# Designing an antibody against a Methylophaga DUF3240 protein

The target is a DUF3240 domain-containing protein from Methylophaga: MKCLLALIVKPSLEAALSDWLLLHPQIDGFTSQLASGHGAGHAMSISEQVEGQRKQMIYWVELDDERVKTVLDGLSSSFAGAEIHYWQLPLSASGIIR

The starting antibody Fv, with its heavy and light chains each numbered sequentially, is: VH: QVQLVQSGAEVKKPGASVKVSCKASGYSLTDFFMHWVRQAPGQGLEWMGRIRFGYSGPKYAPRLQDRVTMTRDTSTSTVYMELSSLRSEDTAVYYCASTRKENDYWGQGTTVTVSS VL: DVVMTQSPLSLPVTLGQPASISCKSSQSLVDSGGFSYINWFQQRPGQSPRRLIYQDSKRAPGVPDRFSGSGSGTDFTLKISRVEAEDVGVYYCLQVSVDRSLFGQGTRLEIK

Modelled complex:
Amino acid sequence: MKCLLALIVKPSLEAALSDWLLLHPQIDGFTSQLASGHGAGHAMSISEQVEGQRKQMIYWVELDDERVKTVLDGLSSSFAGAEIHYWQLPLSASGIIR
Amino acid sequence: QVQLVQSGAEVKKPGASVKVSCKASGYSLTDFFMHWVRQAPGQGLEWMGRIRFGYSGPKYAPRLQDRVTMTRDTSTSTVYMELSSLRSEDTAVYYCASTRKENDYWGQGTTVTVSS
Amino acid sequence: DVVMTQSPLSLPVTLGQPASISCKSSQSLVDSGGFSYINWFQQRPGQSPRRLIYQDSKRAPGVPDRFSGSGSGTDFTLKISRVEAEDVGVYYCLQVSVDRSLFGQGTRLEIK
């Protein structure tokens, strides 16, 4: 069964996390986006303080449920202290329209 | 189709530096990793390091990290490998390669000869 | 430091017979990136290397099914079920992780 793993990270981690995901044997790909964060999270940068909002990257990773623990364990070891928030969402269906 | 085309052969003296280029044609992708691999005459393959065309900086083999520099020019889809303080042991064929997942592309090789 | 050791270094084989090449790491391949895997390469005489197996056991596109990879932990094996004349060359394992890669010394396969 497939799920969608969302990873919410500081923009400063974009290069390292993208490399990690691209090289990971159990991850086929991902979509990322820049977002504005509100509420709890990391301390605001000077740019964020001026704009009044936190900037975050959201990484959307589609994978099999069985792979999620391995991926989260790897993130914990490789990105300790990075305060990566994650959501795991079940997928009722997925596919490619040709 | 992807092709990797490397710069031509070089002859260098000990102590000099060499810079080899590798141009990717057919594709230019920020997710494309380029590796450098060398092979001394009659010897095996040695991984030197890698660089991505996109954001991240290079990763180097520990025993070469003090002498190797890899850079990129994304506008020309070209990666460079520079090896400084050359020794006779650096005489080898130098390959660029992109070999992630199902992709397996190799340059033609660049012969670097270090002799006094 | 991790060292990748291949055996045998020279492998004479009779046509049509199986061949087996071992690749062993000096210590666990788990690194700070939380994953590690083995690729296998073939270098025919006078040619650039070509990848046969990636991610321990997946056959690269266009590679005959007589080639297979297996193993885990510190011990990995490339098998050729029936050696053909075109299989002559040197075979390398490559350990891959986030921060670096490491080749074995190579195994020269010859037809006897």

All structures and effects on binding described here are predicted by computation, not measured in a laboratory.

## The light chain beside target Trp20 and Pro25

Light Phe35 rests against target Trp20, Leu23, His24 and Pro25, where a helix runs into a loop, and light Tyr37 also touches that proline. What happens with light Phe35→Pro and Tyr37→Arg?

The pair is expected to hurt badly, and the starting design remains the running best. No reliable bound structure emerges. A plausible reading is that a compact proline and a charged arginine cannot cover this largely nonpolar patch as the aromatic rings do.

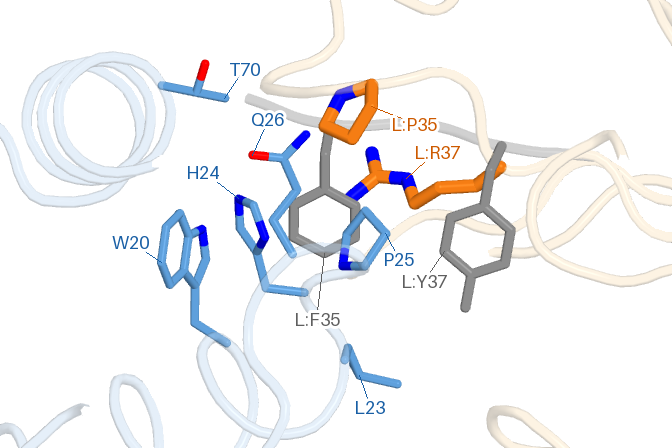
Light Phe35→Pro and Tyr37→Arg are laid onto the earlier pose near target Trp20, Leu23, His24 and Pro25, with old side chains gray, new ones orange and target residues blue. Only one of the repeated predictions is pictured each time, with dashes for its possible hydrogen bonds; only those that persist from model to model count as bonds in the text.

Light Gly33 hydrogen-bonds through its backbone to target Trp20 and Ser78, while heavy Arg50 only grazes target Leu23. How does a design with light Gly33→Gln and heavy Arg50→Ile fare?

It is a far poorer predicted binder, with no dependable placement on the target. Having no side chain may let glycine bring the loop close, though the heavy change could also contribute.

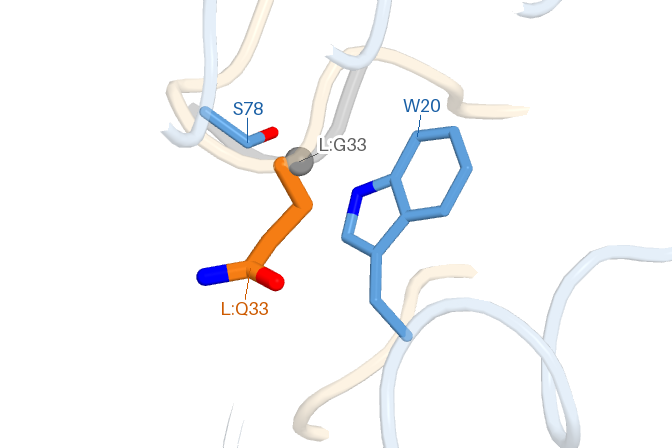
Light Gly33→Gln is shown with target Trp20 and Ser78.

## Along the target helix from Asp19 to Leu23

Heavy Arg52 forms a salt bridge with target Asp19 and leans on target Leu22, and heavy Ser56 hydrogen-bonds to the same aspartate. What if heavy Arg52→Lys and Ser56→Asp join light Gly33→Ser, by target Trp20 and Ser78, and light Tyr37→Phe, on target Pro25?

These changes are expected to hurt and are dropped. The lysine, serine and phenylalanine preserve their predecessors' contacts, and heavy Arg50 gains a salt bridge to target Asp19, but heavy Asp56 has no lasting partner. Placing a negative charge near the target's aspartate is one likely cost.

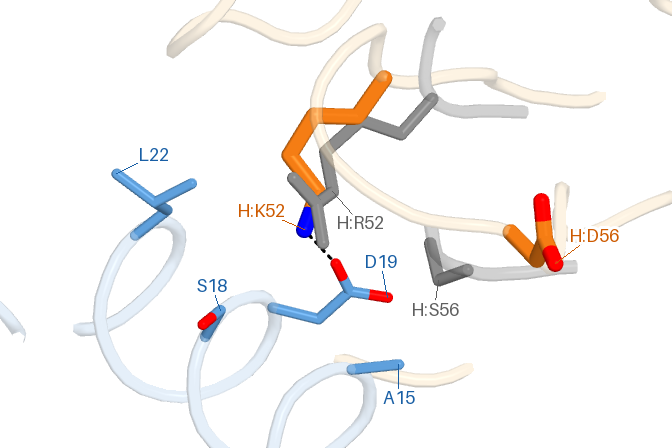
Heavy Arg52→Lys and Ser56→Asp appear with target Ala15, Ser18, Asp19 and Leu22.

Heavy Phe33 lies across target Asp19, Leu22 and Leu23, near the heavy Arg52 salt bridge. What do heavy Phe33→Lys and Arg52→Lys do together?

They make a much poorer predicted binder, whose complex cannot be modelled with confidence. Since lysine at heavy 52 holds the salt bridge in the previous design, suspicion falls on the lost ring: a charged side chain is an awkward cover for leucines.

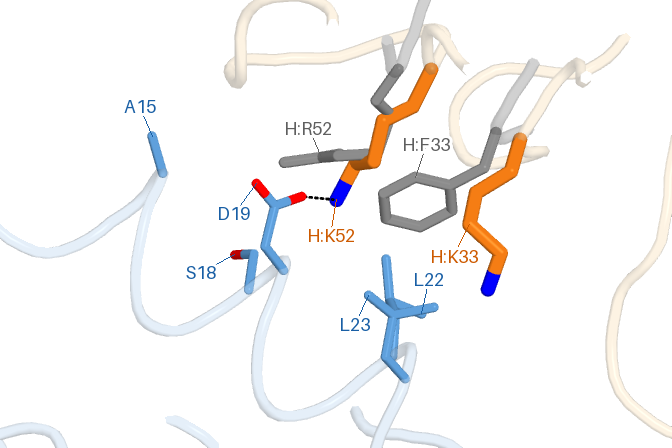
Heavy Arg52→Lys and Phe33→Lys are shown beside target Asp19, Leu22 and Leu23.

Heavy Arg50 brushes target Leu23, part of the patch that light Phe35 covers. Suppose we make heavy Arg50→Gln and light Phe35→Arg: which way does the prediction move?

It falls steeply, and the bound arrangement is uncertain. Arginine may pay heavily for giving up water against target Trp20 and Leu23, although the two changes cannot be separated.

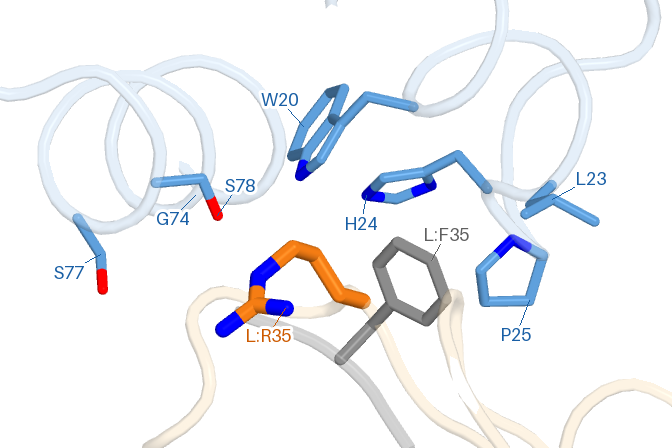
Light Phe35→Arg is shown with target Trp20, Leu23, His24 and Pro25.

Heavy Phe33, Arg52 and Ser56 all meet target Asp19, while light Gly33 bonds to target Trp20 and Ser78. What follows from heavy Phe33→Glu, Arg52→Ser and Ser56→Tyr with light Gly33→Ala?

This set is expected to hurt greatly, so the starting design stays. There is no trustworthy structure to inspect, but removing a positive partner of target Asp19 while adding a negative neighbour is probably unfavorable.

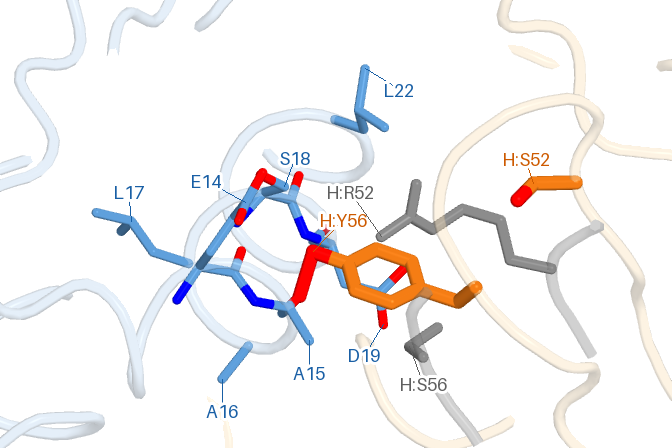
Heavy Ser56→Tyr and Arg52→Ser appear with target Glu14, Ala15, Ser18, Asp19 and Leu22.

## The target loop and the flank of Trp20

Light Tyr37 sits against target Pro25, and heavy Gly54 has no regular partner on the target. What comes of heavy Gly54→Ala with light Tyr37→Phe?

The pair is expected to help, and both changes enter the running best. Light Phe37 still meets the proline, suggesting that the ring suffices without its hydroxyl. Elsewhere, light Val98 now touches target Trp20, and heavy Ser56 loses its bond to target Asp19. Heavy Ala54 stays off the target but may stiffen its loop; neither change can claim the gain alone.

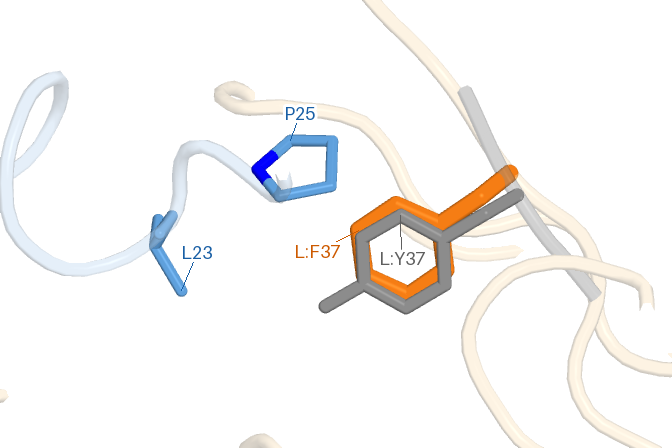
Light Tyr37→Phe is shown with target Leu23 and Pro25.

Heavy Lys101 hydrogen-bonds to the backbone of target His24 and Ile27, and light Gly33 still bonds to target Trp20 and Ser78. How about heavy Lys101→His with light Gly33→Ala?

This is a poorer predicted binder and is set aside. Histidine keeps only the bond to target Ile27, and alanine merely skims target Trp20 and Ser78, though heavy Ser56 regains its bond to target Asp19. Histidine probably lacks lysine's reach, and the added methyl may disturb the light loop's fit.

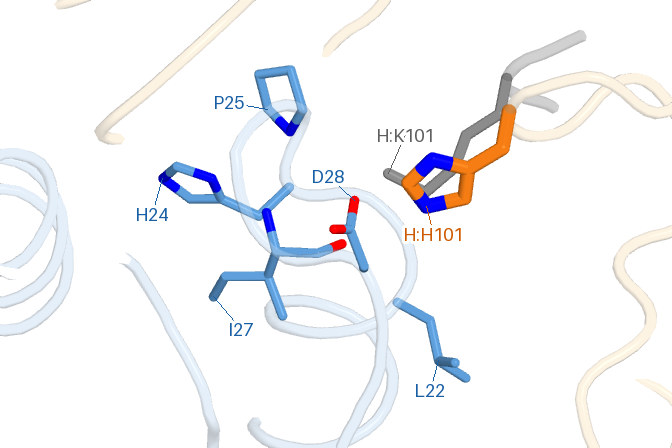
Heavy Lys101→His appears beside target Leu22, His24, Pro25 and Ile27.

Light Val98 leans on target Trp20, while heavy Gly57 makes no consistent contact. What should we expect from heavy Gly57→Thr and light Val98→Tyr?

They give a better predicted binder, which becomes the running best. Tyrosine keeps the contact with target Trp20, threonine just reaches target Asp19, and heavy Ser56 bonds to that aspartate again. A broad ring may suit the tryptophan better than valine does, but the heavy change could matter as much.

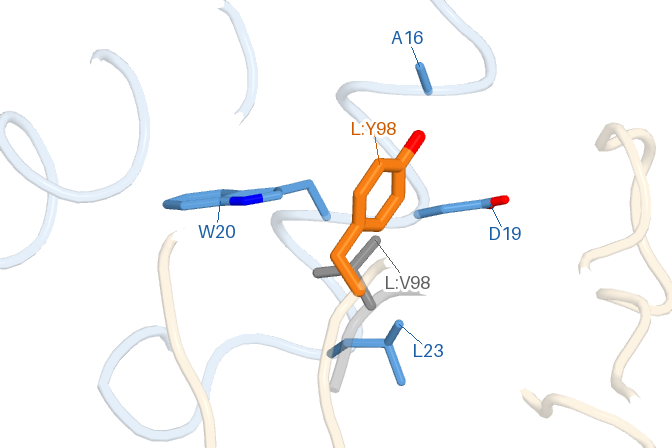
Light Val98→Tyr is shown with target Ala16, Asp19, Trp20 and Leu23.

## The CDR1 loops of both chains

Light Gly33 now bonds to target Ser78, and light Gly34 grazes target Gly74, Ser77 and Ser78. Heavy Phe33 and light Phe35 still cover target Leu23 and its neighbours. What happens with heavy Phe33→Tyr plus light Gly33→Ala, Gly34→Val and Phe35→Glu?

The combination is expected to hurt severely, and it yields no credible complex. Crowding a glycine-rich turn and putting a charge on a nonpolar patch are both plausible causes, and the added tyrosine hydroxyl cannot be judged separately.

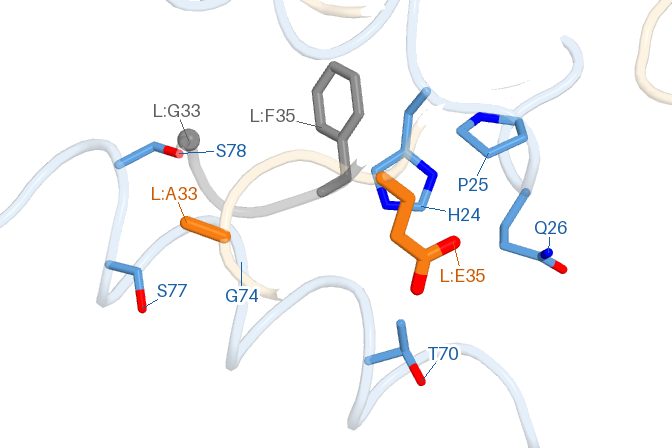
Light Phe35→Glu and Gly33→Ala appear with target His24, Pro25, Gly74, Ser77 and Ser78.

Consider again heavy Phe33, on target Asp19, Leu22 and Leu23, and light Gly34, near target Ser77. How do heavy Phe33→Asn and light Gly34→Thr fare?

The design is a much poorer predicted binder, so the running best stands. Its position on the target is unresolved. Small, polar asparagine likely leaves the leucines uncovered, and branched threonine may strain the light loop.

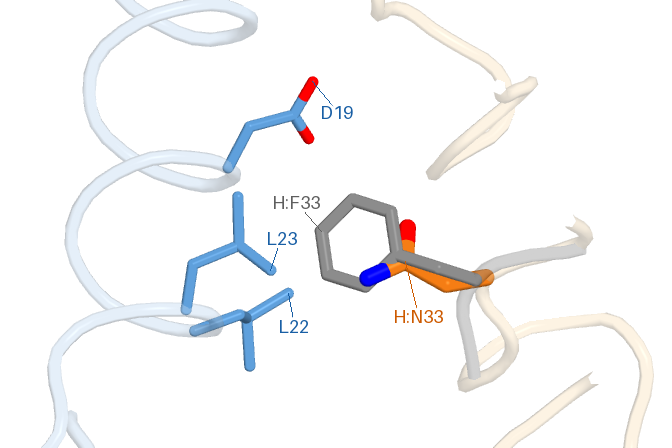
Heavy Phe33→Asn is laid onto the earlier pose beside target Asp19, Leu22 and Leu23.

## The margins of the interface

Heavy Ser56 hydrogen-bonds to target Asp19, and light Tyr98 rests on target Trp20. What do heavy Ser56→Thr and light Tyr98→His bring?

They are expected to hurt a great deal and are not kept. The antibody sits differently, with the threonine disengaged and the histidine only brushing target Ser12 and Ala15. A smaller, more polar ring may hold the tryptophan poorly, though the shift makes the cause hard to assign.

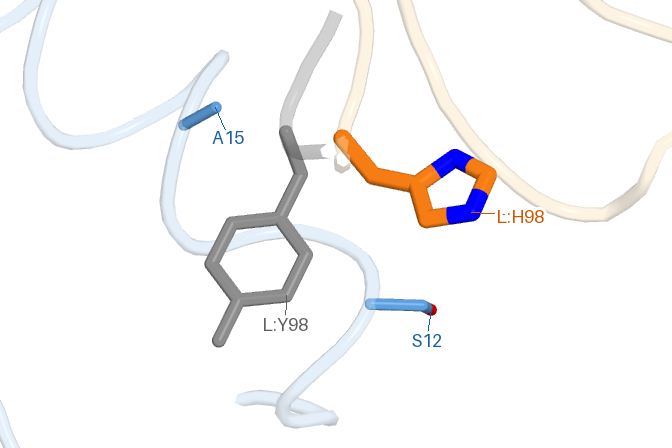
Light Tyr98→His is shown near target Ser12 and Ala15, with the old binder laid onto the new pose.

Heavy Phe32, Pro58 and Glu102 and light Val30 all lack persistent contact with the target. What results from heavy Phe32→Tyr, Pro58→Thr and Glu102→Lys with light Val30→Gln?

This is a better predicted binder, and all four changes carry forward. None of the new residues engages the target steadily either. Yet heavy Arg52 gains a hydrogen bond to target Ser18, and heavy Tyr55 now bonds to and lies against target Glu14, while heavy Ser56 lets go of target Asp19. The effect is presumably indirect, perhaps through loop shape, and the contacts do not reveal which change is responsible.

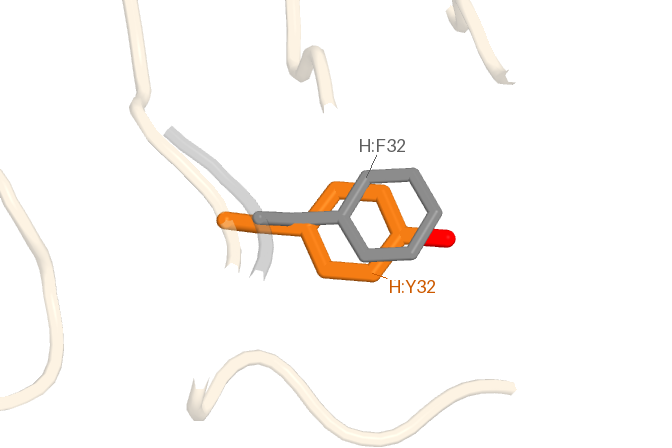
Heavy Phe32→Tyr is shown with no target residue close enough to draw.

## Heavy CDR2 and light CDR1

Heavy Arg50 still only skims target Leu23, and light Phe35 spans target Trp20, Leu23, His24 and Pro25. Where do heavy Arg50→Trp and light Phe35→Met take us?

They are expected to hurt, leaving the running best in place. Tryptophan settles against target Asp19 and Leu23, light Tyr98 also reaches that leucine, and the light Gly33 backbone bonds to target His24. However, methionine misses target Pro25, and heavy Lys101 loses a bond it has by now formed to the backbone of target Leu22. Those losses may outweigh the added contacts.

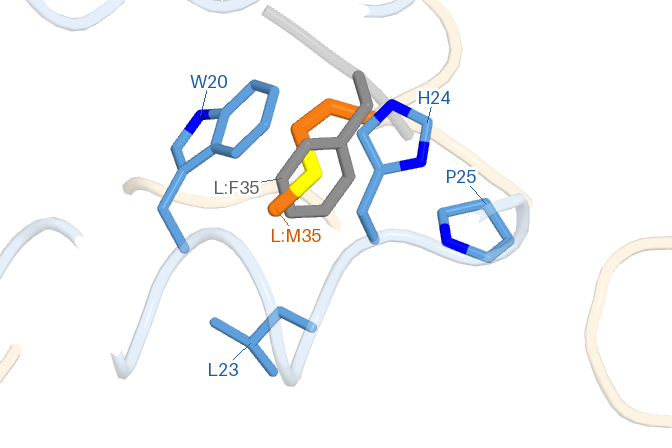
Light Phe35→Met appears with target Trp20, Leu23, His24 and Pro25.

Heavy Arg52 engages target Ser18, Asp19 and Leu22, and heavy Tyr55 lies along target Glu14, Ala15 and Ser18. Light Phe37 meets target Pro25, while light Asp31 has no regular partner. What about heavy Arg52→Leu and Tyr55→Gly with light Asp31→Glu and Phe37→Tyr?

The result is a far poorer predicted binder. Leucine still touches target Asp19 and Leu22 but forms neither salt bridge nor hydrogen bond, and glycine gives up the tyrosine's contacts. Light Glu31 adds a backbone bond to target Ser77, and light Tyr37 bonds to the backbone of target Leu23, apparently too little to offset the heavy chain's losses.

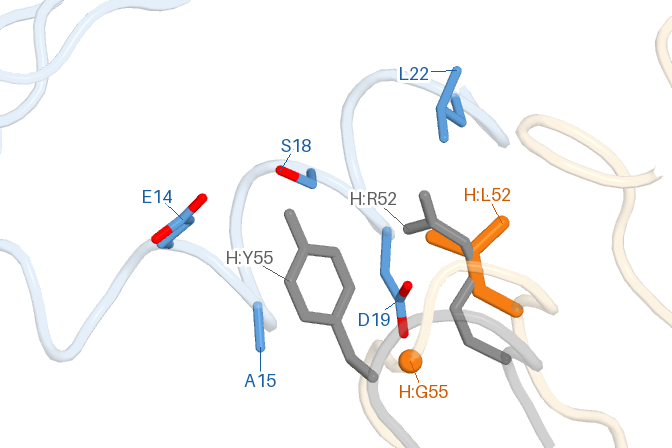
Heavy Arg52→Leu and Tyr55→Gly are shown with target Glu14, Ala15, Ser18, Asp19 and Leu22.

Heavy Arg52 pairs with target Asp19, and heavy Lys101 bonds to the backbone of target Leu22, His24 and Ile27. Light Gly34 grazes the helix around target Ser77, and light Phe35 covers its usual patch. How does a design with heavy Arg52→Lys and Lys101→Arg plus light Gly34→Tyr and Phe35→Leu compare?

These changes are expected to hurt sharply and are dropped. Heavy Lys52 keeps the salt bridge but loses target Ser18 and Leu22, and heavy Arg101 loses the bond to target Leu22. Light Tyr34 makes only glancing contact, while light Leu35 meets target His24, Pro25 and Thr70 but leaves Trp20 and Leu23. Preserving charge or nonpolar character seems insufficient when the shape changes.

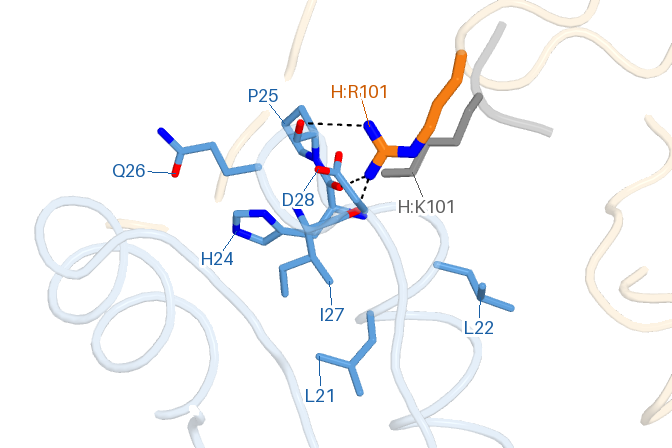
Heavy Lys101→Arg appears with target Leu22, His24, Pro25 and Ile27.

## The whole interface

The best design overall carries heavy Phe32→Tyr, Gly54→Ala, Gly57→Thr, Pro58→Thr and Glu102→Lys, with light Val30→Gln, Tyr37→Phe and Val98→Tyr. It is a far better predicted binder than the start, and its interface is modelled with confidence.

Its sequence is: VH: QVQLVQSGAEVKKPGASVKVSCKASGYSLTDYFMHWVRQAPGQGLEWMGRIRFAYSTTKYAPRLQDRVTMTRDTSTSTVYMELSSLRSEDTAVYYCASTRKKNDYWGQGTTVTVSS VL: DVVMTQSPLSLPVTLGQPASISCKSSQSLQDSGGFSFINWFQQRPGQSPRRLIYQDSKRAPGVPDRFSGSGSGTDFTLKISRVEAEDVGVYYCLQVSYDRSLFGQGTRLEIK

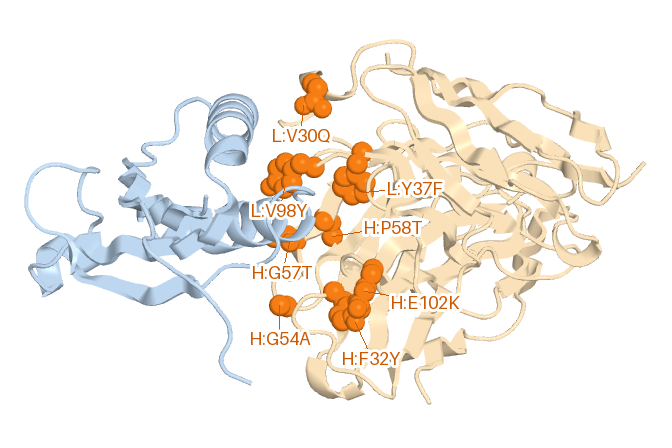
The whole final complex shows the target in pale blue and the binder in pale orange, with side chains that differ from the start as orange spheres.

What, then, does this target want? The predictions favor aromatic rings over target Trp20, Leu22, Leu23 and Pro25, supplied by heavy Phe33 and light Phe35, Phe37 and Tyr98. At target Asp19 they favor the positive charge of heavy Arg52 with a small hydrogen-bonding neighbour, finally heavy Thr57, while heavy Tyr55 extends the contact to target Glu14. They also favor lysine at heavy 101 to reach the target's backbone, and glycines at light 33 and 34 beside target Ser78.

The predictions argue against replacing heavy Phe33 or light Phe35, especially with charged or polar residues, against acids near target Asp19, and against bulk in the light glycine turn. Because every design combines changes, these preferences are inferred from patterns, but each predicted gain leaves the central phenylalanines, heavy Arg52 and heavy Lys101 in place and adjusts the positions around them.